# Varying a nanobody against UPF0102 protein HYW15_00700

The target was UPF0102 protein HYW15_00700 from the Parcubacteria group.

Target sequence, possibly a single domain of the protein: MKTQKQVVGNIGEDLASMFLMKHGFKVIERNYRKKWGEIDIVAEKEGVLHFVEVKAISNPNFRPEDAMRAWKKQRLSRAIRTYLLDHKIPDETDFRIDIAAVFLDFLHKKARIRMLENVNL

Starting nanobody (VHH), numbered sequentially along the chain: QLQLVESGGGLVQPGGSLRLSCEASGFSISGLAFYWYRQAPGKQRELVAFINSGDFTLYADSVKGRFTISRDNAKNTVYLQMNSLRPEDTAIYYCVTERQLPDGSIFYWGKGTPVTVSS

All structures and binding outcomes here were predicted by modeling the two proteins together, not measured.

## 1. Glu98→Ile and Phe107→Leu

Two changes in the binder's CDR3 loop, Glu98→Ile and Phe107→Leu, made it less likely to bind, by the model. Glu98 had formed a salt bridge with target Lys22. Phe107 had nestled against the target's Leu15, Met18, Phe19 and Ile113, while its backbone hydrogen-bonded to that of Ala111. The variant could not be placed reliably, so its contacts were unknown, and either change could have been responsible. The starting nanobody remained the reference, the design to build on and compare against.

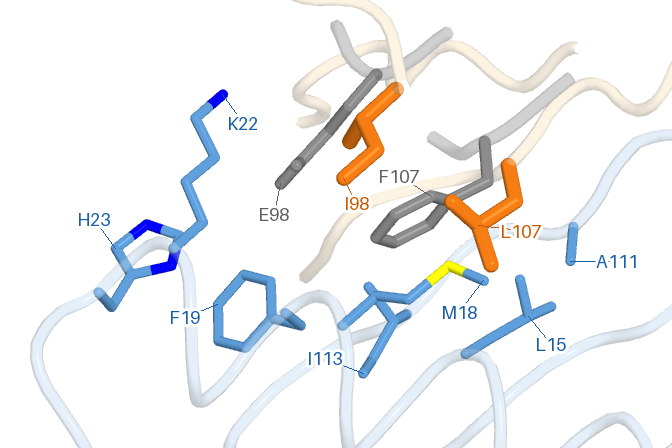
Phe107→Leu and Glu98→Ile are overlaid on the earlier pose, with old side chains gray, new ones orange, and target residues including Met18, Phe19 and Lys22 blue. Throughout, dashed lines are the polar contacts of just the one model drawn; some don't hold up in repeat predictions, and the text doesn't count them.

## 2. Gln100→Glu

With Gln100→Glu in CDR3, the model judged binding more likely. The glutamine had rested against target Lys22 and hydrogen-bonded to His23. Glutamate, similar in size but negatively charged, gave up that hydrogen bond, stayed against Lys22 and formed a salt bridge with it. Pairing with the lysine's positive charge probably explained the gain. This design became the reference.

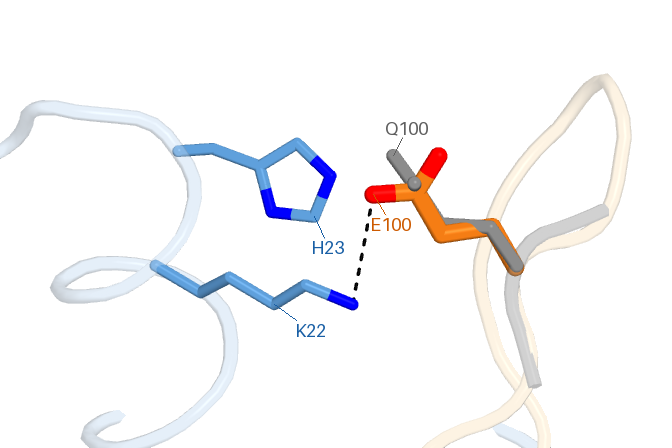
Gln100→Glu is shown beside target Lys22 and His23.

## 3. Phe107→Ile

Phe107→Ile left the nanobody far less likely to bind, according to the model. The aromatic ring had bridged the target's helix, at Leu15, Met18 and Phe19, and its strand, at Ile113. With isoleucine, no dependable complex emerged. Both side chains are hydrophobic, so this patch seemed to need the ring's size and flat shape as well. The change was dropped.

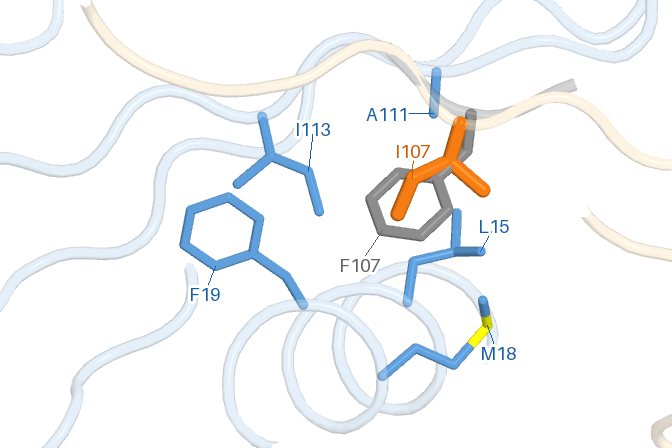
Phe107→Ile appears among target Leu15, Met18, Phe19, Ala111 and Ile113.

## 4. Tyr35→Phe and Phe107→Leu

Combining Tyr35→Phe in CDR1 with Phe107→Leu made predicted binding much less likely. Binder Tyr35 had lain against target Met18 and Met21, next to the patch covered by the binder's Phe107. The design removed a hydroxyl from one and the ring from the other, and its position on the target became uncertain. Design 3 made the missing ring the stronger suspect, without clearing Tyr35→Phe. Neither change was kept.

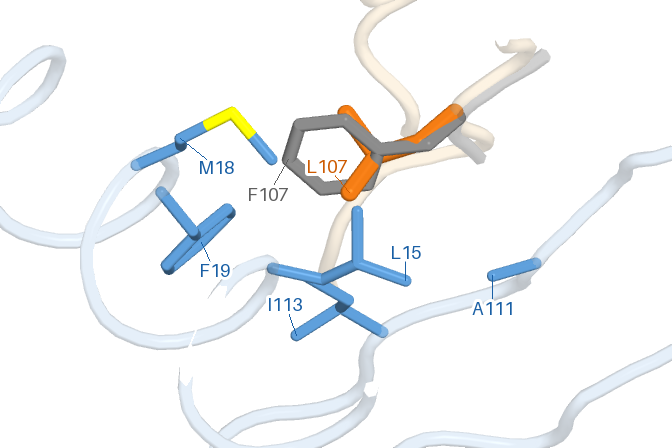
Phe107→Leu is drawn with target Leu15, Met18, Phe19 and Ile113.

## 5. Asp55→Gly and Gly104→Pro

The design carrying Asp55→Gly in CDR2 and Gly104→Pro in CDR3 was far less likely to bind, by the model. Asp55 had made no lasting contact, and Gly104 had only grazed target Phe19, Ile113 and Arg114, so those contacts did not explain why the variant lacked a reliable pose. Glycine allows backbone angles that proline cannot adopt, and the loop may have needed that freedom. The reference stood.

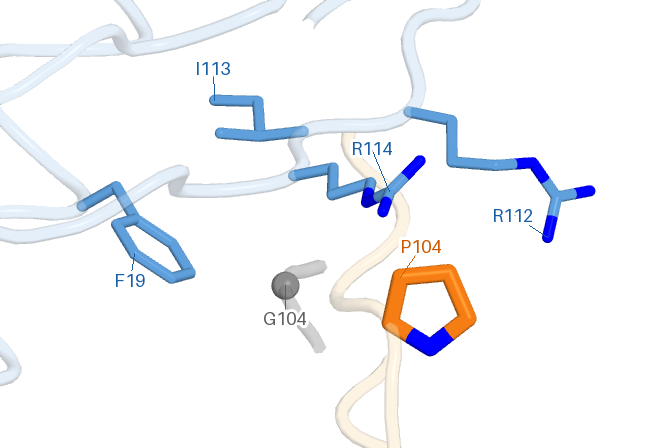
Gly104→Pro is shown near target Phe19, Arg112, Ile113 and Arg114.

## 6. Glu98→Ile and Gly104→Pro

When Glu98→Ile accompanied Gly104→Pro, the modeled likelihood of binding fell sharply. In the reference, Glu98 leaned on target Lys22 and Gly104 skimmed the surface; the variant gave no trustworthy contacts to compare. The proline shared with design 5 again suggested a distorted loop, although it had not been tested alone. Both changes were set aside.

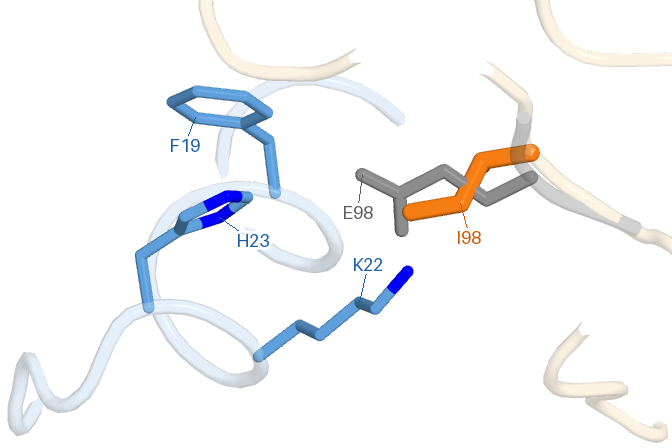
Glu98→Ile is superimposed on the earlier pose beside target Phe19, Lys22 and His23.

## 7. Glu100→Asp and Leu101→Val

Glu100→Asp and Leu101→Val, which shortened neighboring CDR3 side chains, gave a design the model found more likely to bind. Asp100 preserved the salt bridge to target Lys22 without glutamate's packing against it. Val101 only brushed target Arg112, where leucine had made fuller contact. Reduced packing did not explain the gain, though it suggested that charge mattered more than length at position 100. Both changes entered the reference.

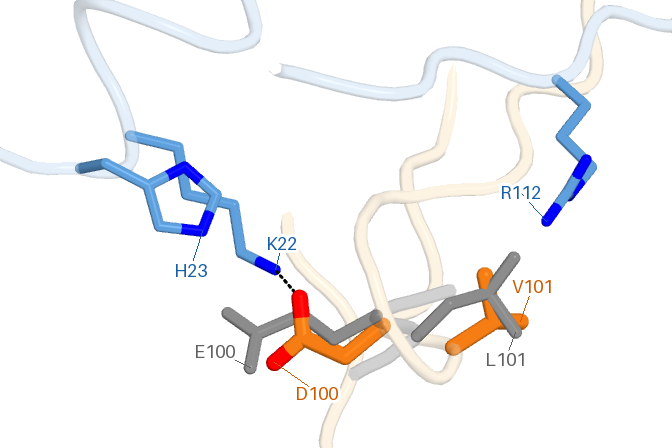
Glu100→Asp and Leu101→Val appear with target Lys22, His23 and Arg112.

## 8. Glu98→Leu

After Glu98→Leu, the nanobody was about as likely to bind as before, by the model. Leucine retained the contact with target Lys22 and also reached Phe19, a natural partner for a nonpolar side chain. Elsewhere, binder Arg45 gained packing and a hydrogen bond with target Asn10, but binder Tyr35 left target Met21 and binder Asp103 lost its salt bridge to target Arg112. These shifts may have canceled out, and the reference kept Glu98.

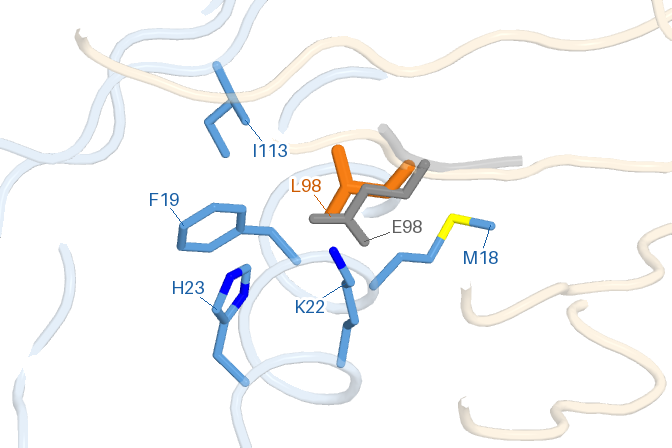
Glu98→Leu is drawn beside target Met18, Phe19, Lys22, His23 and Ile113.

## 9. Tyr35→Gln and Tyr108→Gln

Binding became less likely in the model with Tyr35→Gln in CDR1 and Tyr108→Gln in CDR3. Gln35 still touched target Met18 but lacked tyrosine's hydrogen bond to that residue's backbone and its contact with Met21. Gln108 traded packing against target Lys110 for hydrogen bonding to the backbone of target His108 and Lys109. Binder Leu58 also lost target Met21, while binder Phe107 gained packing on target Ala111. The new contacts apparently did not repay the lost aromatic surface, and the reference was retained.

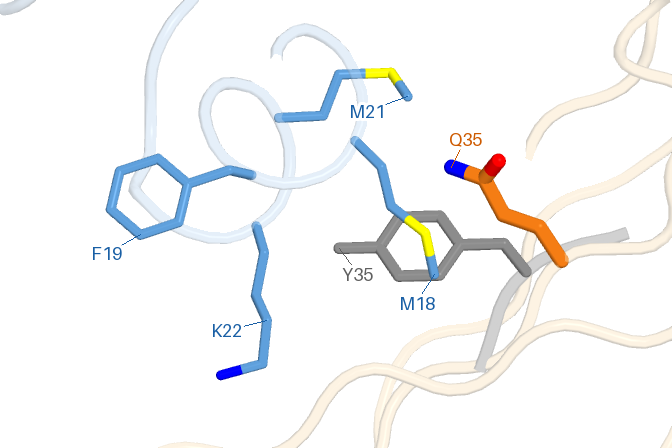
Tyr35→Gln is shown with target Met18, Phe19, Met21 and Lys22.

## 10. Asp103→Gln

Asp103→Gln in CDR3 left the predicted likelihood of binding essentially unchanged. Aspartate had formed salt bridges with Arg112 and Arg114 on the target's strand. Neutral glutamine lost them, but its backbone hydrogen-bonded to that of target Met115. Either the new bond compensated or the charge pairs had contributed little, as often happens at a protein's surface. Asp103 stayed in the reference.

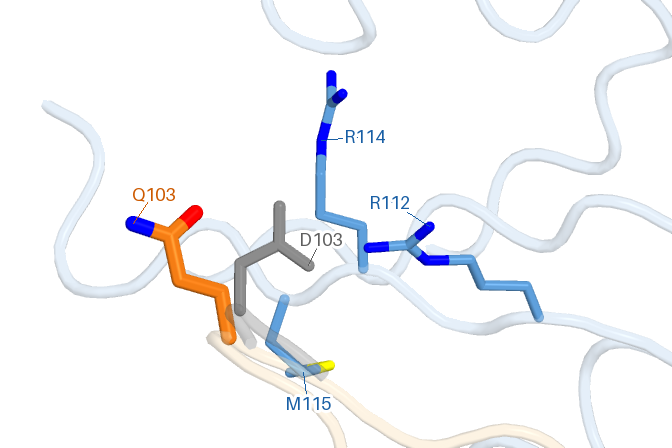
Asp103→Gln appears next to target Arg112, Arg114 and Met115.

## 11. Ser105→Gln

The model rated Ser105→Gln, also in CDR3, far less likely to bind. Serine had sat against target Phe19 while its backbone hydrogen-bonded to that of target Ile113. No convincing pose was found with glutamine. Backbone pairing holds two chains close together, so there may have been too little room for a longer side chain. Serine was kept.

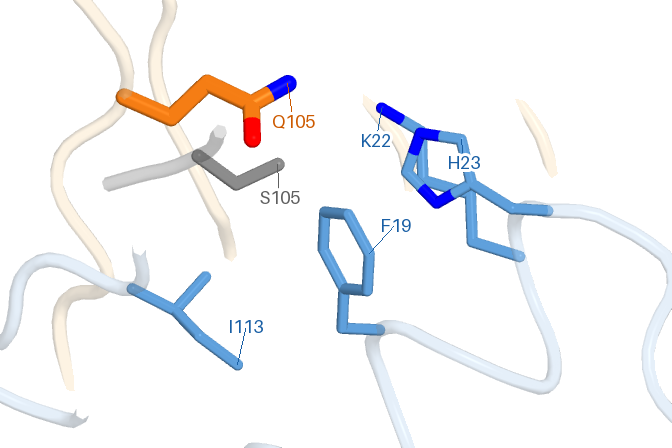
Ser105→Gln is overlaid on the earlier pose with target Phe19, Lys22, His23 and Ile113.

## 12. Glu98→Ile and Val101→Leu

Together, Glu98→Ile and Val101→Leu made the nanobody more likely to bind, by the model. Ile98 added target Phe19 to the existing Lys22 contact, while the restored Leu101 had no consistent partner. Binder Tyr35 lost target Met21, and binder Asp103 lost target Arg114.

Nonpolar packing on Phe19 may have helped, but leucine had reached the same residues in design 8 without benefit, so isoleucine's branching or the change at 101 could also have mattered. The result did suggest that Ile98's companion changes had caused the setbacks in designs 1 and 6. This design became the reference.

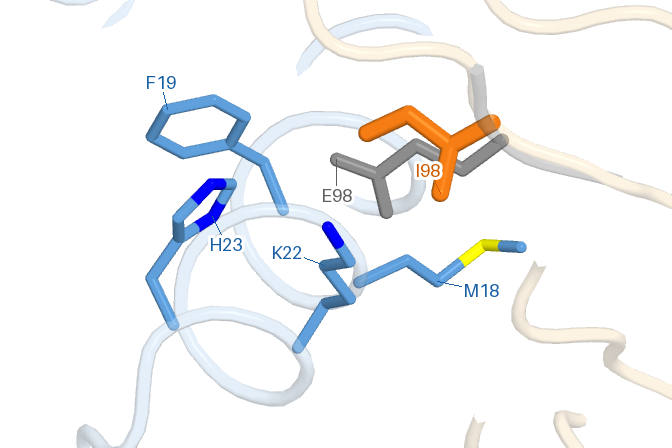
Glu98→Ile is drawn with target Met18, Phe19, Lys22 and His23.

## 13. Leu58→Lys and Gly104→Pro

Pairing Leu58→Lys in CDR2 with Gly104→Pro made binding far less likely in the model. The nanobody moved on the target: Lys58 hydrogen-bonded to the backbone of target Val8, whereas leucine had rested on Met21. Pro104 lost glycine's faint contact with target Ile113 and Arg114. A new hydrogen bond in a displaced pose was no sign of progress, and proline again may have bent the loop unfavorably. Neither change was carried forward.

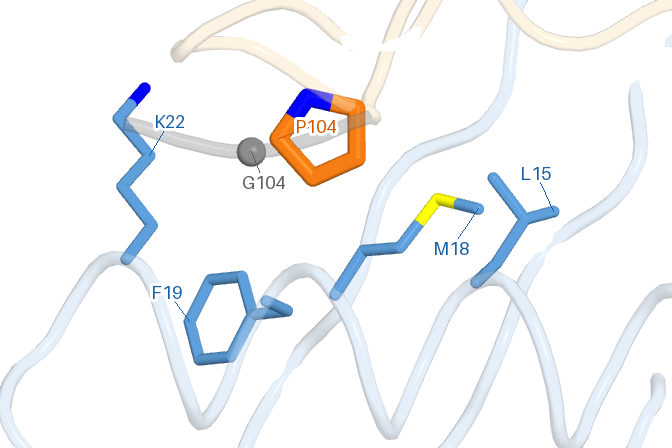
Gly104→Pro is shown with the old binder laid onto the new pose, near target Leu15, Met18, Phe19 and Lys22.

## 14. Asn52→Thr and Leu58→Glu

The CDR2 changes Asn52→Thr and Leu58→Glu made no appreciable difference to how likely the model considered binding. Position 52 had no persistent contact before or after. Glu58 kept only a light touch on target Met21, and the binder's framework Trp109 lost contact with target Phe106. Leucine's packing at 58 therefore looked dispensable. The reference was unchanged.

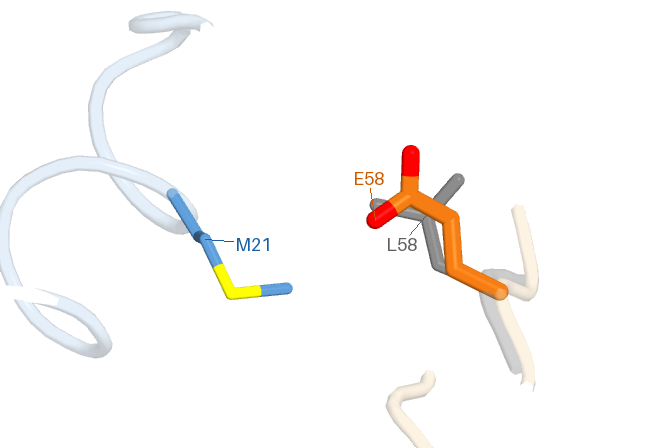
Leu58→Glu appears beside target Met21.

## 15. Asp103→Trp and Ser105→Asn

With Asp103→Trp and Ser105→Asn, the design was much less likely to bind, by the model. Tryptophan replaced the salt bridge to target Arg112 with a glancing contact. Asn105 preserved serine's contacts with target Phe19 and Ile113, but binder Asp100 lost the hydrogen bond to target His23 seen in the reference, while binder Arg45 gained target Asn10. Since design 10 had tolerated a neutral residue at 103, added bulk at either position seemed a better explanation than lost charge alone. Both changes were discarded.

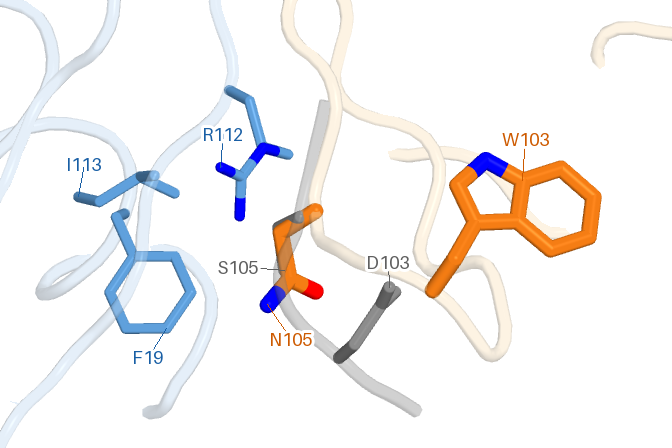
Ser105→Asn and Asp103→Trp are drawn with target Phe19, Arg112 and Ile113.

## 16. Leu58→Ile and Asp100→Ser

Leu58→Ile with Asp100→Ser greatly lowered the predicted likelihood of binding. Aspartate had engaged target Lys22 and His23, whereas serine found no stable partner. The nanobody settled differently, with Ile58 against target Leu15 instead of Met21, and binder Ala33 and Trp109 parted from target Lys22 and Phe106, respectively. Given the tolerance at 58 in design 14, the missing acid at 100 was the likelier cause, though it was not isolated. The reference held.

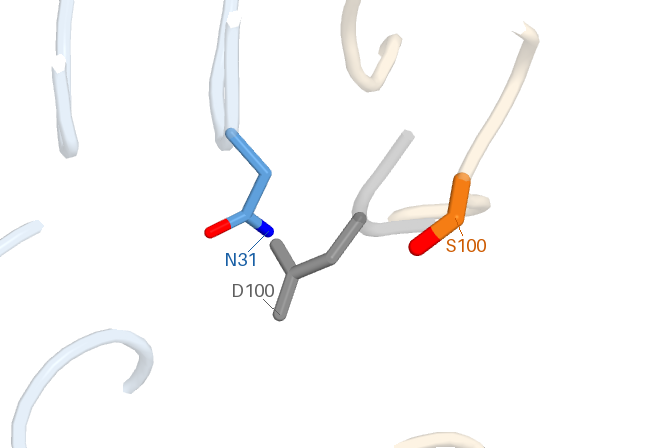
Asp100→Ser is shown near target Asn31, with the old binder superimposed on the new pose.

## 17. Ile98→His

The single change Ile98→His yielded a nanobody far less likely to bind, in the model's estimate. Isoleucine had fitted against target Phe19 and Lys22, and the histidine variant could not be positioned with confidence. Because glutamate and leucine had also been accommodated here, polarity alone was a poor explanation; the rigid ring may have fitted badly. Ile98 was retained.

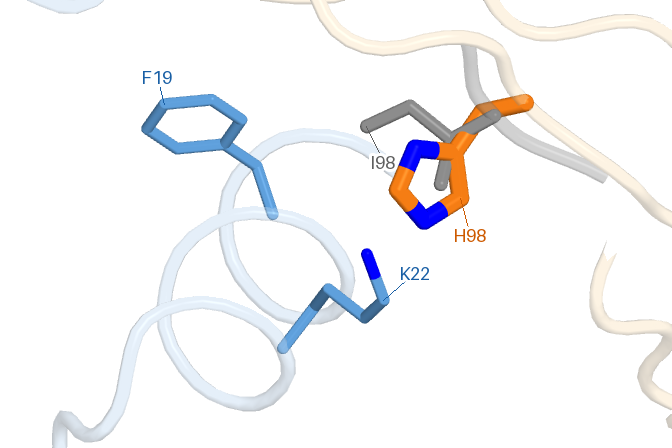
Ile98→His appears with target Phe19 and Lys22.

## 18. Tyr35→Asp and Phe107→Arg

Introducing Tyr35→Asp and Phe107→Arg made modeled binding far less likely. Both aromatic residues had contacted target Met18, with Phe107 also covering target Leu15, Phe19 and Ile113. No reliable arrangement was predicted for the variant. Burying a charge against a nonpolar surface is costly, which plausibly added to the loss of the rings. Neither change was adopted.

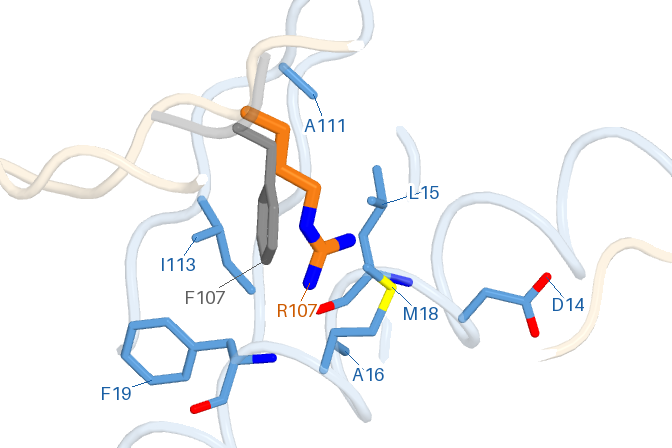
Phe107→Arg is overlaid on the earlier pose among target residues including Asp14, Leu15, Met18, Phe19 and Ile113.

## 19. Phe107→Ile

Tried on the current reference, Phe107→Ile was far less likely to bind, by the model. Isoleucine kept the backbone hydrogen bond to target Ala111 and the packing against Leu15 and Ile113, but no longer reached Met18 or Phe19. Binder Tyr35 gained contacts with target Met21 and Lys22, and binder Ile98 with target Met18, evidently without making up the difference. This supported the inference from design 3 that the ring was needed to span the patch. Phe107 stayed.

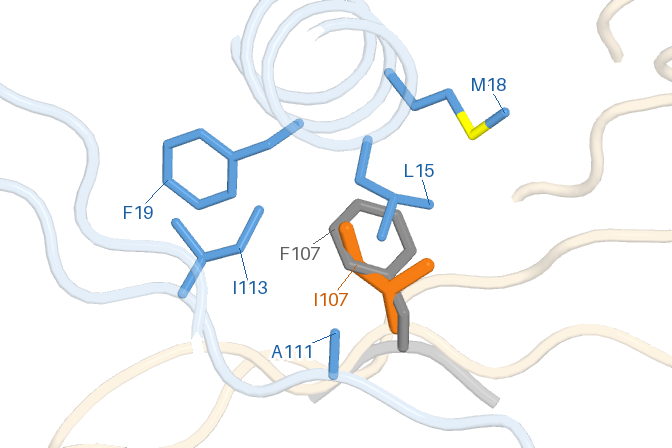
Phe107→Ile is drawn with target Leu15, Met18, Phe19, Ala111 and Ile113.

## The resulting nanobody

Design 12 was the best overall and was far more likely to bind than the starting nanobody, by the model, with a confidently predicted interface. Its net changes were Glu98→Ile and Gln100→Asp, since position 101 had returned to leucine.

Final sequence: QLQLVESGGGLVQPGGSLRLSCEASGFSISGLAFYWYRQAPGKQRELVAFINSGDFTLYADSVKGRFTISRDNAKNTVYLQMNSLRPEDTAIYYCVTIRDLPDGSIFYWGKGTPVTVSS

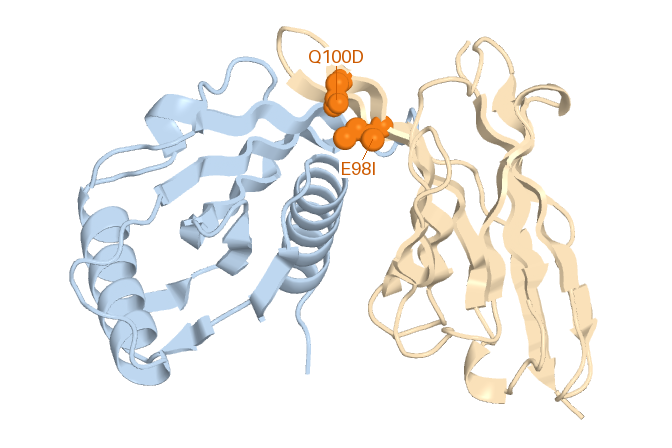
The whole final complex is shown with the target pale blue, the binder pale orange and the side chains that differ from the start as orange spheres.

## What the predictions favored

The predictions favored a binder that covered the target's helix while pairing with its strand. The backbones of binder Ser105, Phe107 and Trp109 hydrogen-bonded to those of target Ile113, Ala111 and Lys109, respectively. Phenylalanine at 107 was the clearest requirement, spanning target Leu15, Met18, Phe19 and Ile113. Nearby, the model preferred a small serine at 105 and apparently a flexible glycine at 104.

Around target Lys22, it favored an acidic residue at binder position 100, with aspartate also reaching target His23 in the best design. That design placed a branched, nonpolar isoleucine at 98 against target Phe19. Tyrosine at 35 seemed to suit target Met18, although it was only varied alongside other changes. The binder's framework residues Tyr37 and Arg45 engaged target Asp14, and its Leu47 and Phe50 covered target Met21, but these went untested. Binder positions 52, 58 and 103 allowed some latitude.

The predictions argued against aliphatic or charged replacements at 107, larger side chains at 105 and histidine at 98. On the weaker evidence of paired changes, they also disfavored proline at 104, tryptophan at 103, losing the acid at 100 and exchanging the tyrosines at 35 and 108 for glutamine.